# Minibinder mutations against acetaldehyde dehydrogenase

The target is acetaldehyde dehydrogenase from Actinomycetes.

Target sequence: MTSVPIVASISRVVPVPYAEIVASISSKSAGPGARANIDEYTETTSHAIETVGGARRGKAIIILNPADPPMIMRDTVLALVDDPGGVRRDEIVASITAMVGDVSSYVPGYRLKQQVQFAEIPADSPVHTLTDGAHATHQVTVFLEVEGAAHYLPAYAGNLDIMTSAAVRAGEELAR

Starting binder: DSEEEEVERIVEEIKERFEEKRAKNPNNLILAVIFLFLFAHLALEYDSERANEIYREIKREYGL

Structure prediction before any mutation:
């Protein structure tokens, strides 16, 4: 879900006819109320991929994971881009890397899992049905690791302390 | 329940952090979606009604 800015980091360089986010999220709840909220969050994410991410079409898939202990959360961003000849590959990768840094300043533990994948789309590939008639030349795939909320709630408290570094130092002396 | 009270306290602190950042850049949609989905995560993981309320406020305020 937090990876909508990654779509924006791509679309600020090249046209993005289609983008998709697959998010695996920890949850304590599996009841009907949680499922209704998931559907709304999925719809909001799909809309935000378009309106904020700048993709022509957006799709979100959210998987609830009730595991205990909570797992490292993962987002996969797939973007179909129009970059004839793949000539803007390095700009796209640099833009993604910069945005990951920006998001990580607000979401502790948000990081790239592996190198950005950049691959030419074959002319006969079925993925062309996803672009709704818009031209796409390459697929960009971004793998993110994201701390679950159970892991980043303490980091948020620590981030407040870090932002007031004198308070953090005093707390350490007091054996906080 | 002290876990629920701690979650609600931290949810409010994150909301205050969002409001501070928003005050400097009120039209920043990137900032808004980061916090929007941060509260959605909290609502799902901890079944927090307060986090879901804040999610809906941000969604409404930014037309998301």
């Amino acid at each position: 879900m937090t990876s909508v800015p990654i779509v924006a980091s791509i679309s600020r360089v090249v046209p993005v006819p289609y983008a998709e986010i697959v998010a695996s999220i920890s949850s304590k709840s599996a009841g009907p109320g949680a499922r209704a909220n998931i559907d709304e969050y999925t719809e909001t994410t799909s809309h935000a991929i378009e309106t904020v991410g700048g993709a022509r079409r957006g799709k979100a898939i959210i998987i609830l994971n009730p595991a205990d202990p909570p797992m490292i959360m993962r987002d996969t961003v797939l973007a179909l881009v129009d970059d004839p000849g793949g000539v803007r590959r390095d700009e796209i990768v640099a833009s993604i890397t910069a945005m990951v840094g920006d998001v990580s300043s607000y979401v502790p533990g948000y990081r790239l899992k592996q190198q950005v994948q950049f691959a030419e789309i074959p002319a006969d590939s079925p993925v062309h049905t996803l672009t709704d008639g818009a031209h796409a030349t390459h697929q960009v795939t971004v793998f993110l690791e994201v701390e679950g909320a159970a892991h980043y709630l303490p980091a948020y408290a620590g981030n407040l302390d870090i932002m007031t570094s004198a308070a953090v130092r005093a707390g350490e002396e007091l054996a906080r | 329940d002290s876990e629920e009270e701690e979650v609600e306290r931290i949810v409010e602190e994150i909301k205050e952090r969002f409001e501070e950042k928003r005050a400097k850049n009120p039209n920043n949609l990137i900032l808004a979606v980061i916090f929007l989905f941060l509260f959605a995560h909290l609502a799902l993981e901890y079944d927090s009604e307060r986090a879901n309320e804040i999610y809906r406020e941000i969604k409404r305020e930014y037309g998301l």

Every structure and binding outcome here is computed, not measured.

## I10T, F35K, F37L

The parent sequence, meaning the best design so far, is initially the starting binder. Its I10 (helix 1) packs on target L153. In helix 2, F35 lies against target Y106, and F37 against target M1, T2, T44, T45 and A48.

After these mutations, the binder is predicted to bind far more loosely, so they are dropped. The pose shifts, K35 has no stable partner, and L37 keeps only target M1 and T2. Polar replacements at 10 and 35 may give up useful hydrophobic packing.

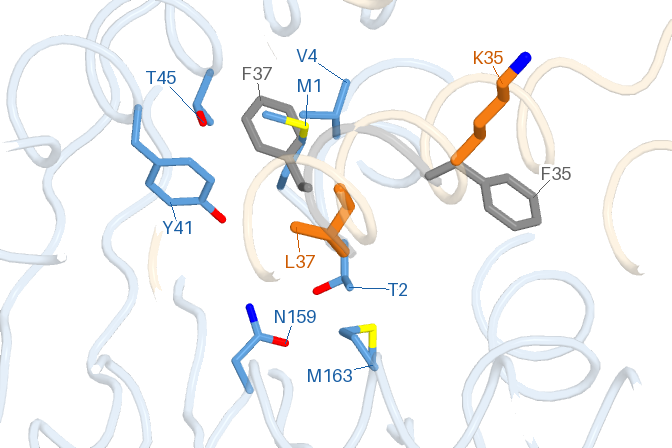
F37L and F35K near target M1, T2 and V4, with old side chains gray, new ones orange and target residues blue. The close-ups each come from a single predicted structure, whose polar contacts are dashed; only those that persist from model to model count as bonds in the text.

## L36H, Y46I, K59T

Binder L36 grazes target T44, and Y46 rests on target A149 and L153. K59 (helix 3) forms a salt bridge with target E40 and touches target T44.

Carrying these mutations, the binder is expected to be much weaker than the parent sequence. No reliable pose emerges. Losing the lysine's charge or the tyrosine's broad face could be responsible.

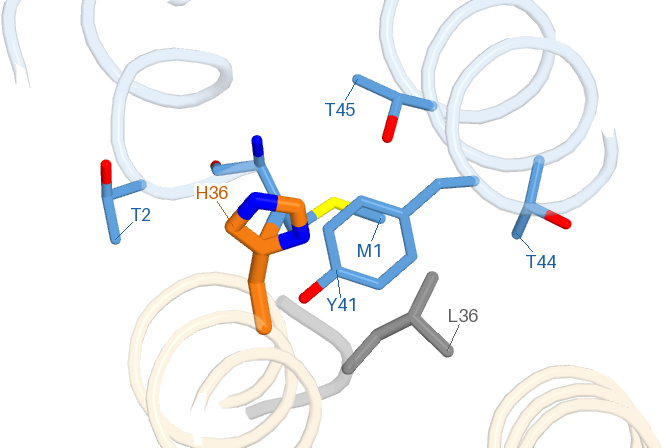
L36H near target M1, Y41 and T44.

## E3Q, I34M, E45Y

Binder E3 pairs with target K28, and I34 packs on target P5, V103 and Y106. E45 contacts target S26 and A149 and shares a backbone hydrogen bond with target K28.

Predicted binding drops sharply, with no dependable placement. Glutamine cannot form a salt bridge, and tyrosine may fit poorly at 45.

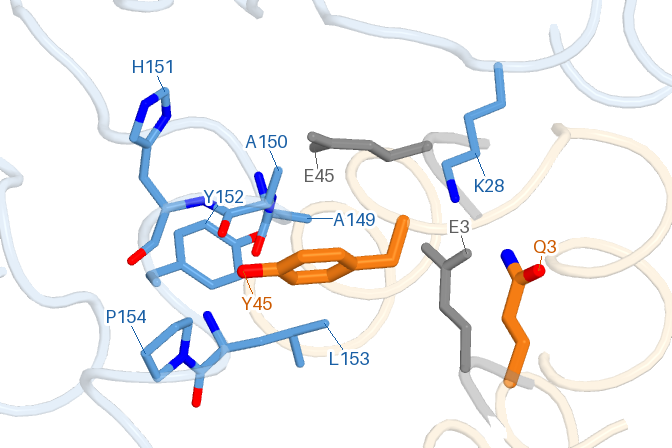
E45Y and E3Q, overlaid on the parent's pose, near target K28, A149 and Y152.

## L44K, E45L, K59T

Binder L44 packs on target I38 and Y41 and hydrogen-bonds through the backbone to target S27. E45 adjoins target S26, and K59 pairs with target E40.

After these mutations, the binder is expected to bind far more loosely. Its position is uncertain, but a charge at 44 plausibly clashes with the hydrophobic surroundings.

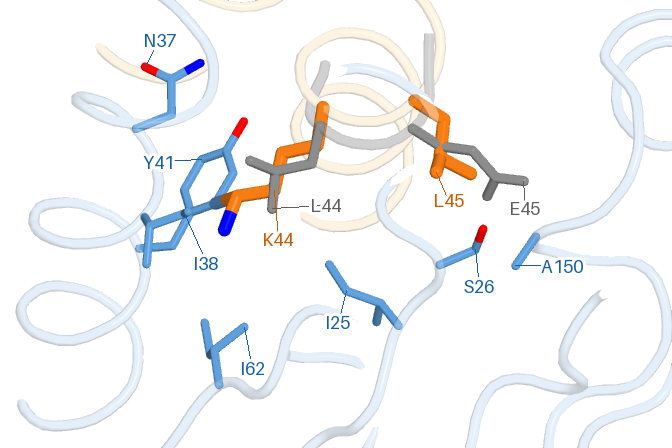
L44K and E45L near target S26, I38 and Y41.

## I30V, Y55F, R56K

Binder I30 touches target P5. In helix 3, Y55 packs on target Y41 and hydrogen-bonds to target T44, while R56 pairs with target E40.

This mutant is modelled as a much weaker binder than its parent. V30 moves to target V52, A170 and G171. F55 still packs but lacks the hydrogen-bonding hydroxyl, and K56 keeps the salt bridge. These modest changes do not clearly explain so large a drop.

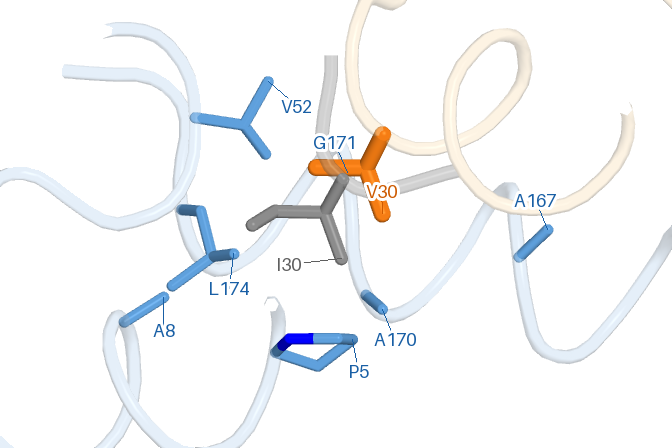
I30V near target P5, V52, A170 and G171.

## F35A, F37M, L64I

Binder F35 lies on target Y106, and F37 spans the target's N-terminus and the helix around T45. The terminal L64 skims that helix.

Binding is predicted to fall steeply. A35 hardly reaches target Y106, M37 keeps target M1 and T2, and I64 meets target A48. The pose shifts and binder I30, L31 and I34 lose contacts, suggesting that the F35 ring helps seat this stretch.

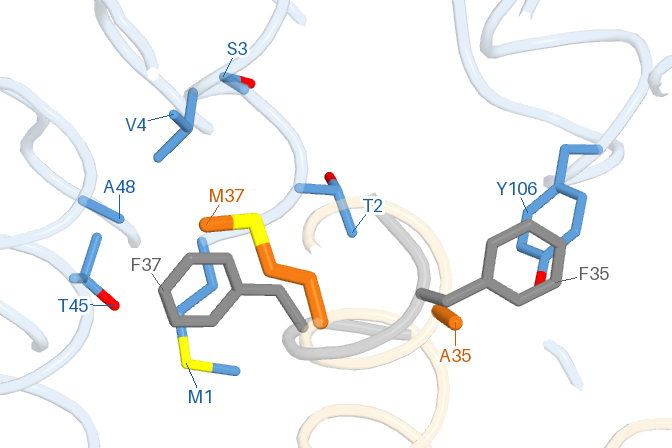
F37M and F35A near target M1, T2 and Y106.

## K21E, I34T, N52L

Binder K21 touches target Y106, I34 packs on target P5, V103 and Y106, and N52 hydrogen-bonds to target Y41.

After these mutations, the binder is predicted to bind about as before, and the parent sequence stays. E21 and T34 both touch target Y106, and L52 packs on target Y41. Keeping contact with these rings may be enough here.

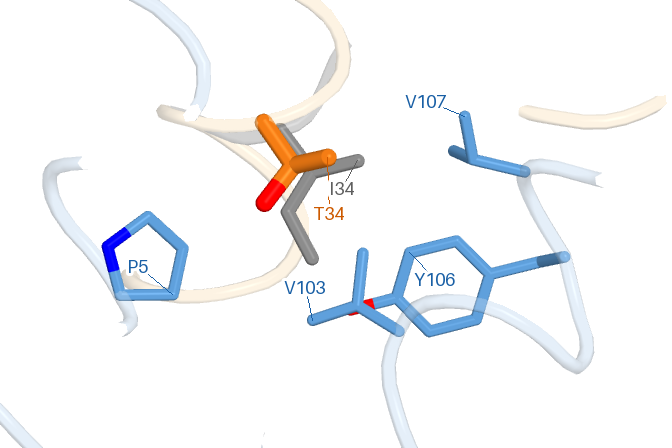
I34T near target P5, V103 and Y106.

## E13G, I34T, L36M

Binder E13 only brushes target L160, as L36 does target T44. I34 again starts against target P5, V103 and Y106.

Carrying these mutations, the binder is expected to be stronger, and it becomes the parent sequence. G13 and M36 make marginal contact, and T34 keeps only target Y106. Elsewhere, binder R17 gains a hydrogen bond to the target Y106 backbone, Y55 gains one to target E40, and F37 reaches target V4. The benefit may be indirect, and no single mutation can be credited.

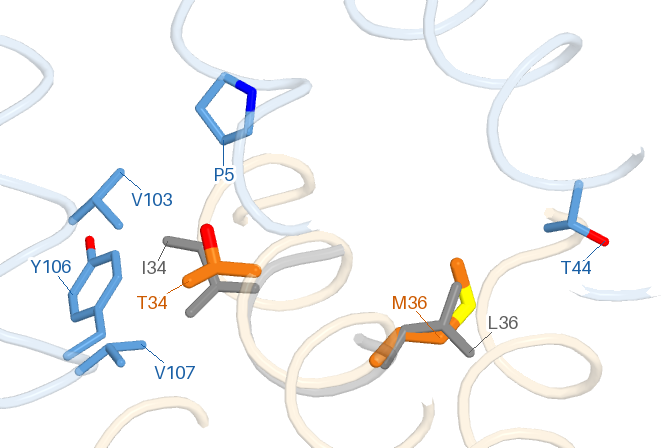
I34T and L36M near target P5, T44 and Y106.

## E3D, L29A, F37Y

Binder E3 pairs with target K28, and L29 packs on target V52. F37 sits among target M1, T2, V4, T44, T45 and A48.

Expected binding goes down sharply, and no convincing pose forms. Alanine may not reach target V52, and an added hydroxyl may crowd position 37.

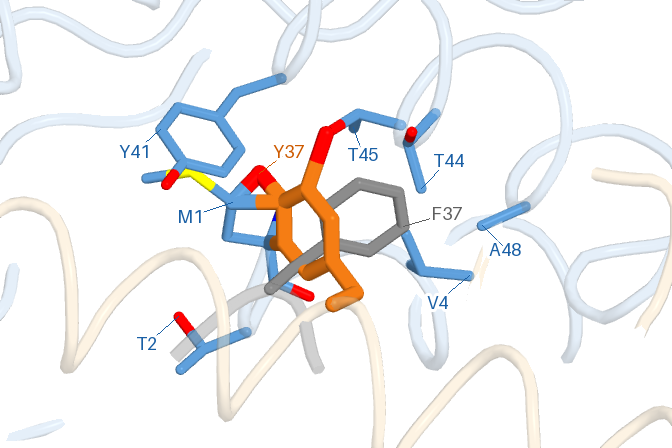
F37Y near target M1, T2, V4 and T45.

## R17L, A43F, K59L

Binder R17 hydrogen-bonds to the backbone of target S105 and Y106. A43 touches target Y41, and K59 bonds to target E40 and T44.

After these mutations, the binder is computed to bind far more loosely, with no settled pose. Leucine side chains cannot make those polar bonds, and phenylalanine may be too bulky at 43.

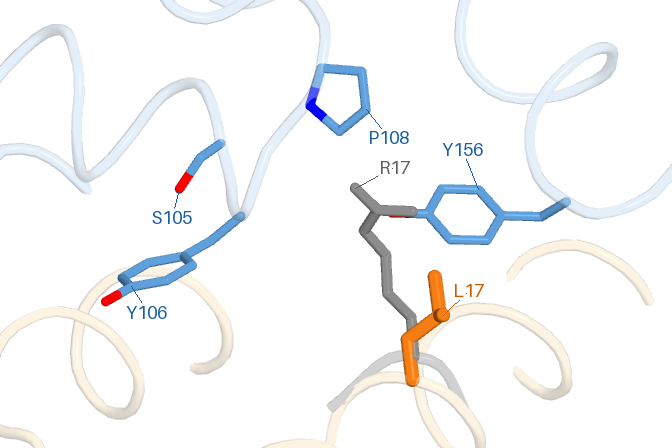
R17L, overlaid on the parent's pose, near target S105 and Y106.

## E3R, I30P, L31R

Binder E3 pairs with target K28. Early in helix 2, I30 packs on target P5 and L31 on target Y106.

This mutant is predicted to be much weaker than the parent sequence and cannot be placed reliably. Arginine at 3 could repel target K28, proline may distort the helix, and R31 adds charge to a hydrophobic contact.

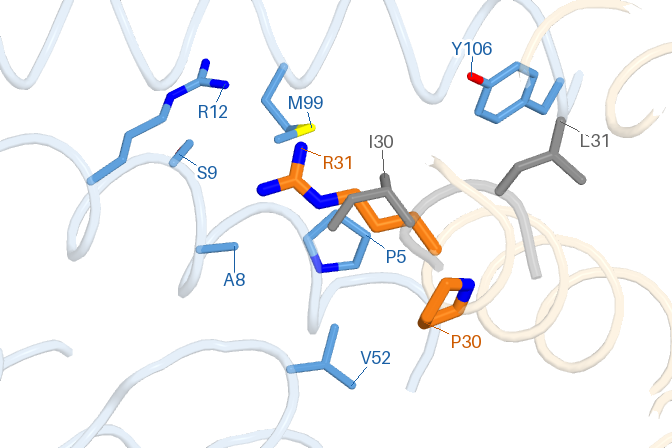
L31R and I30P, overlaid on the parent's pose, near target P5, M99 and Y106.

## R9H, R17F, N52T

Binder R9 has no consistent partner. R17 bonds to the target backbone at S105 and Y106, and N52 to target Y41.

Predicted binding falls a long way, and the pose is unresolved. As with R17L, losing arginine's hydrogen bonds is a plausible cause, though neither mutant isolates it.

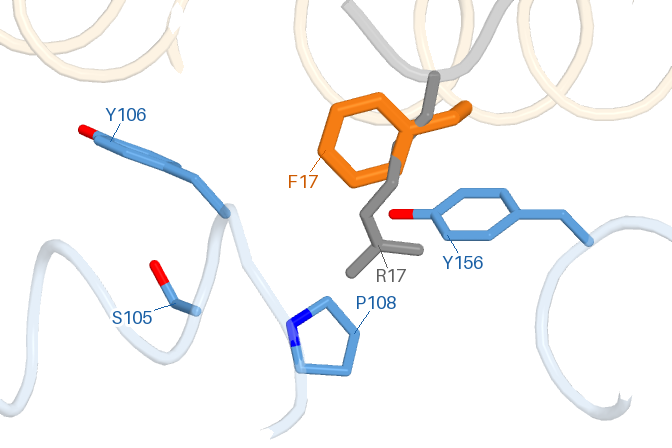
R17F, overlaid on the parent's pose, near target S105, Y106 and P108.

## N25R, F37G, F39L

Binder N25, in a loop, and F39, in helix 2, make no lasting target contact. F37 packs broadly around target M1, T2, V4 and T45.

After these mutations, the binder is predicted to bind more tightly, and it becomes the parent sequence. R25 forms a salt bridge with target D102 and packs on target Y106. G37 makes little contact and L39 has no stable partner. The pose shifts, bringing binder V33 and M36 onto target M1. The new charge pair may help, and removing the ring may let the helix settle differently, but their effects are not separated.

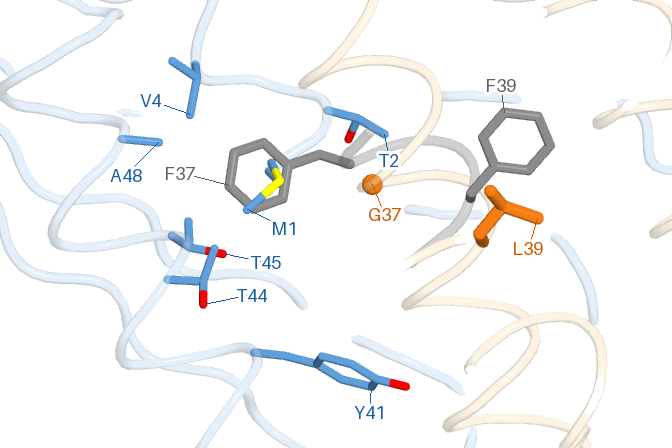
F37G and F39L near target M1, T2 and V4.

## E3L, K21M, H41Q

In this parent, binder E3 only grazes target S29, K21 touches target Y106, and H41 packs on target I25 and M73.

Carrying these mutations, the binder is expected to be weaker than the parent sequence. L3 finds no partner, M21 stays on target Y106, and Q41 keeps only target M73. The pose moves, and binder E45 loses its hydrogen bonds to the target backbone at A30 and M71. The histidine ring may help hold that arrangement.

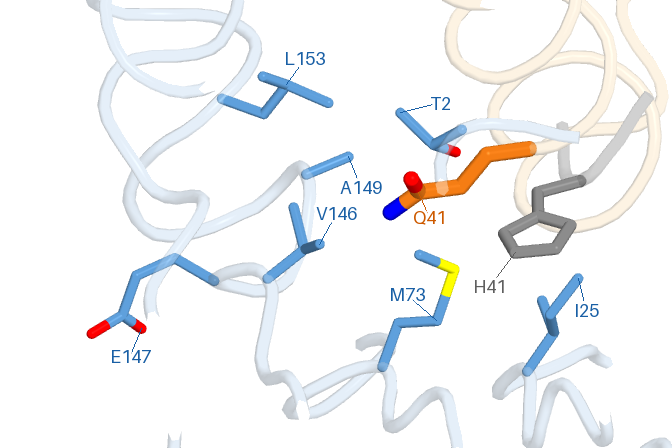
H41Q near target I25, M73 and V146.

## H41I, L44N, E45V

Binder H41 lies on target I25 and M73, and L44 nestles among target A34, I38, Y41 and I62. E45 packs on target S26 and P70 and bonds to the backbone of target A30 and M71.

Binding is predicted to drop steeply. I41 keeps only target M73, N44 touches just target I25, and V45 meets target S26 and Y152. The pose shifts and binder R25 loses its salt bridge. Asparagine probably suits the hydrophobic pocket poorly, and valine's side chain cannot hydrogen-bond.

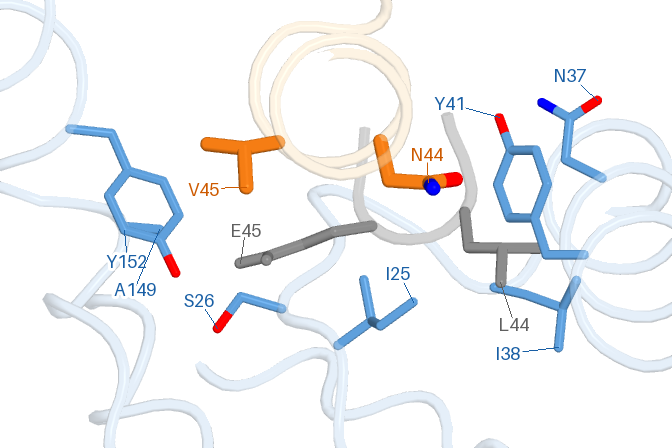
L44N and E45V near target I25, S26, I38 and Y41.

## F35K, L44H, Y46D

Binder F35 packs on target Y106 and V107, L44 fills the pocket by target I38, and Y46 rests on target S29 and M71.

After these mutations, the binder is expected to bind far more loosely. In the shifted pose, K35 and D46 lack stable contacts and H44 just grazes target E40. Polar replacements probably undo the packing at all these sites.

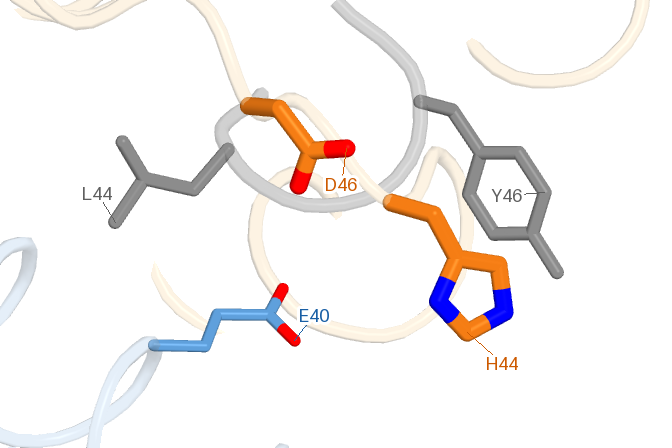
L44H and Y46D, with the parent binder overlaid on the new pose, near target E40.

## The final design and what the target favors

The best design carries E13G, N25R, I34T, L36M, F37G and F39L. It is predicted to bind far better than the starting binder, with a confidently modelled interface.

Final binder: DSEEEEVERIVEGIKERFEEKRAKRPNNLILAVTFMGLLAHLALEYDSERANEIYREIKREYGL

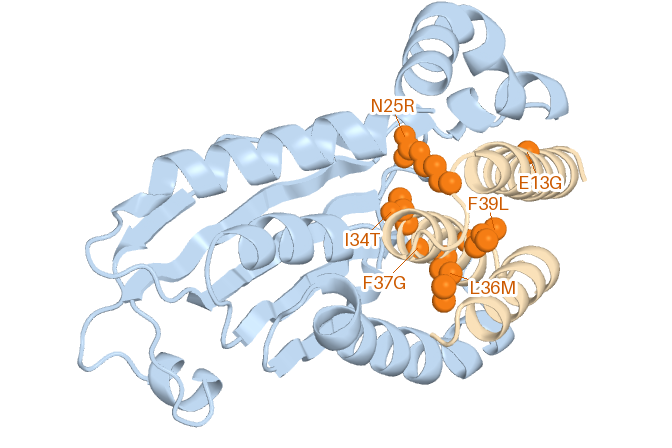
The final complex, with the target pale blue, the binder pale orange and side chains that differ from the start as orange spheres.

The predictions favor an interface carried by binder helix 2, though mutations always come in groups, so each preference is an inference. The binder keeps hydrophobic I30 against target P5, L31 and aromatic F35 against target Y106, and L44 in the pocket of target A34, I38, Y41 and I62. H41 covers target I25 and M73, E45 bonds to the target backbone, and aromatic Y46 rests on target M71. Position 37 can be as small as glycine, and 34 accepts threonine, at least alongside their companion mutations.

Around this core, the models favor binder R25 facing target D102, R17 against target Y152, Y55 bonding to target E40, and K59 beside target E40 and T44. They argue against polar residues at 44, lysine or alanine at 35, hydrophobic replacements for R17 or E45, and giving up H41, Y46 or K59.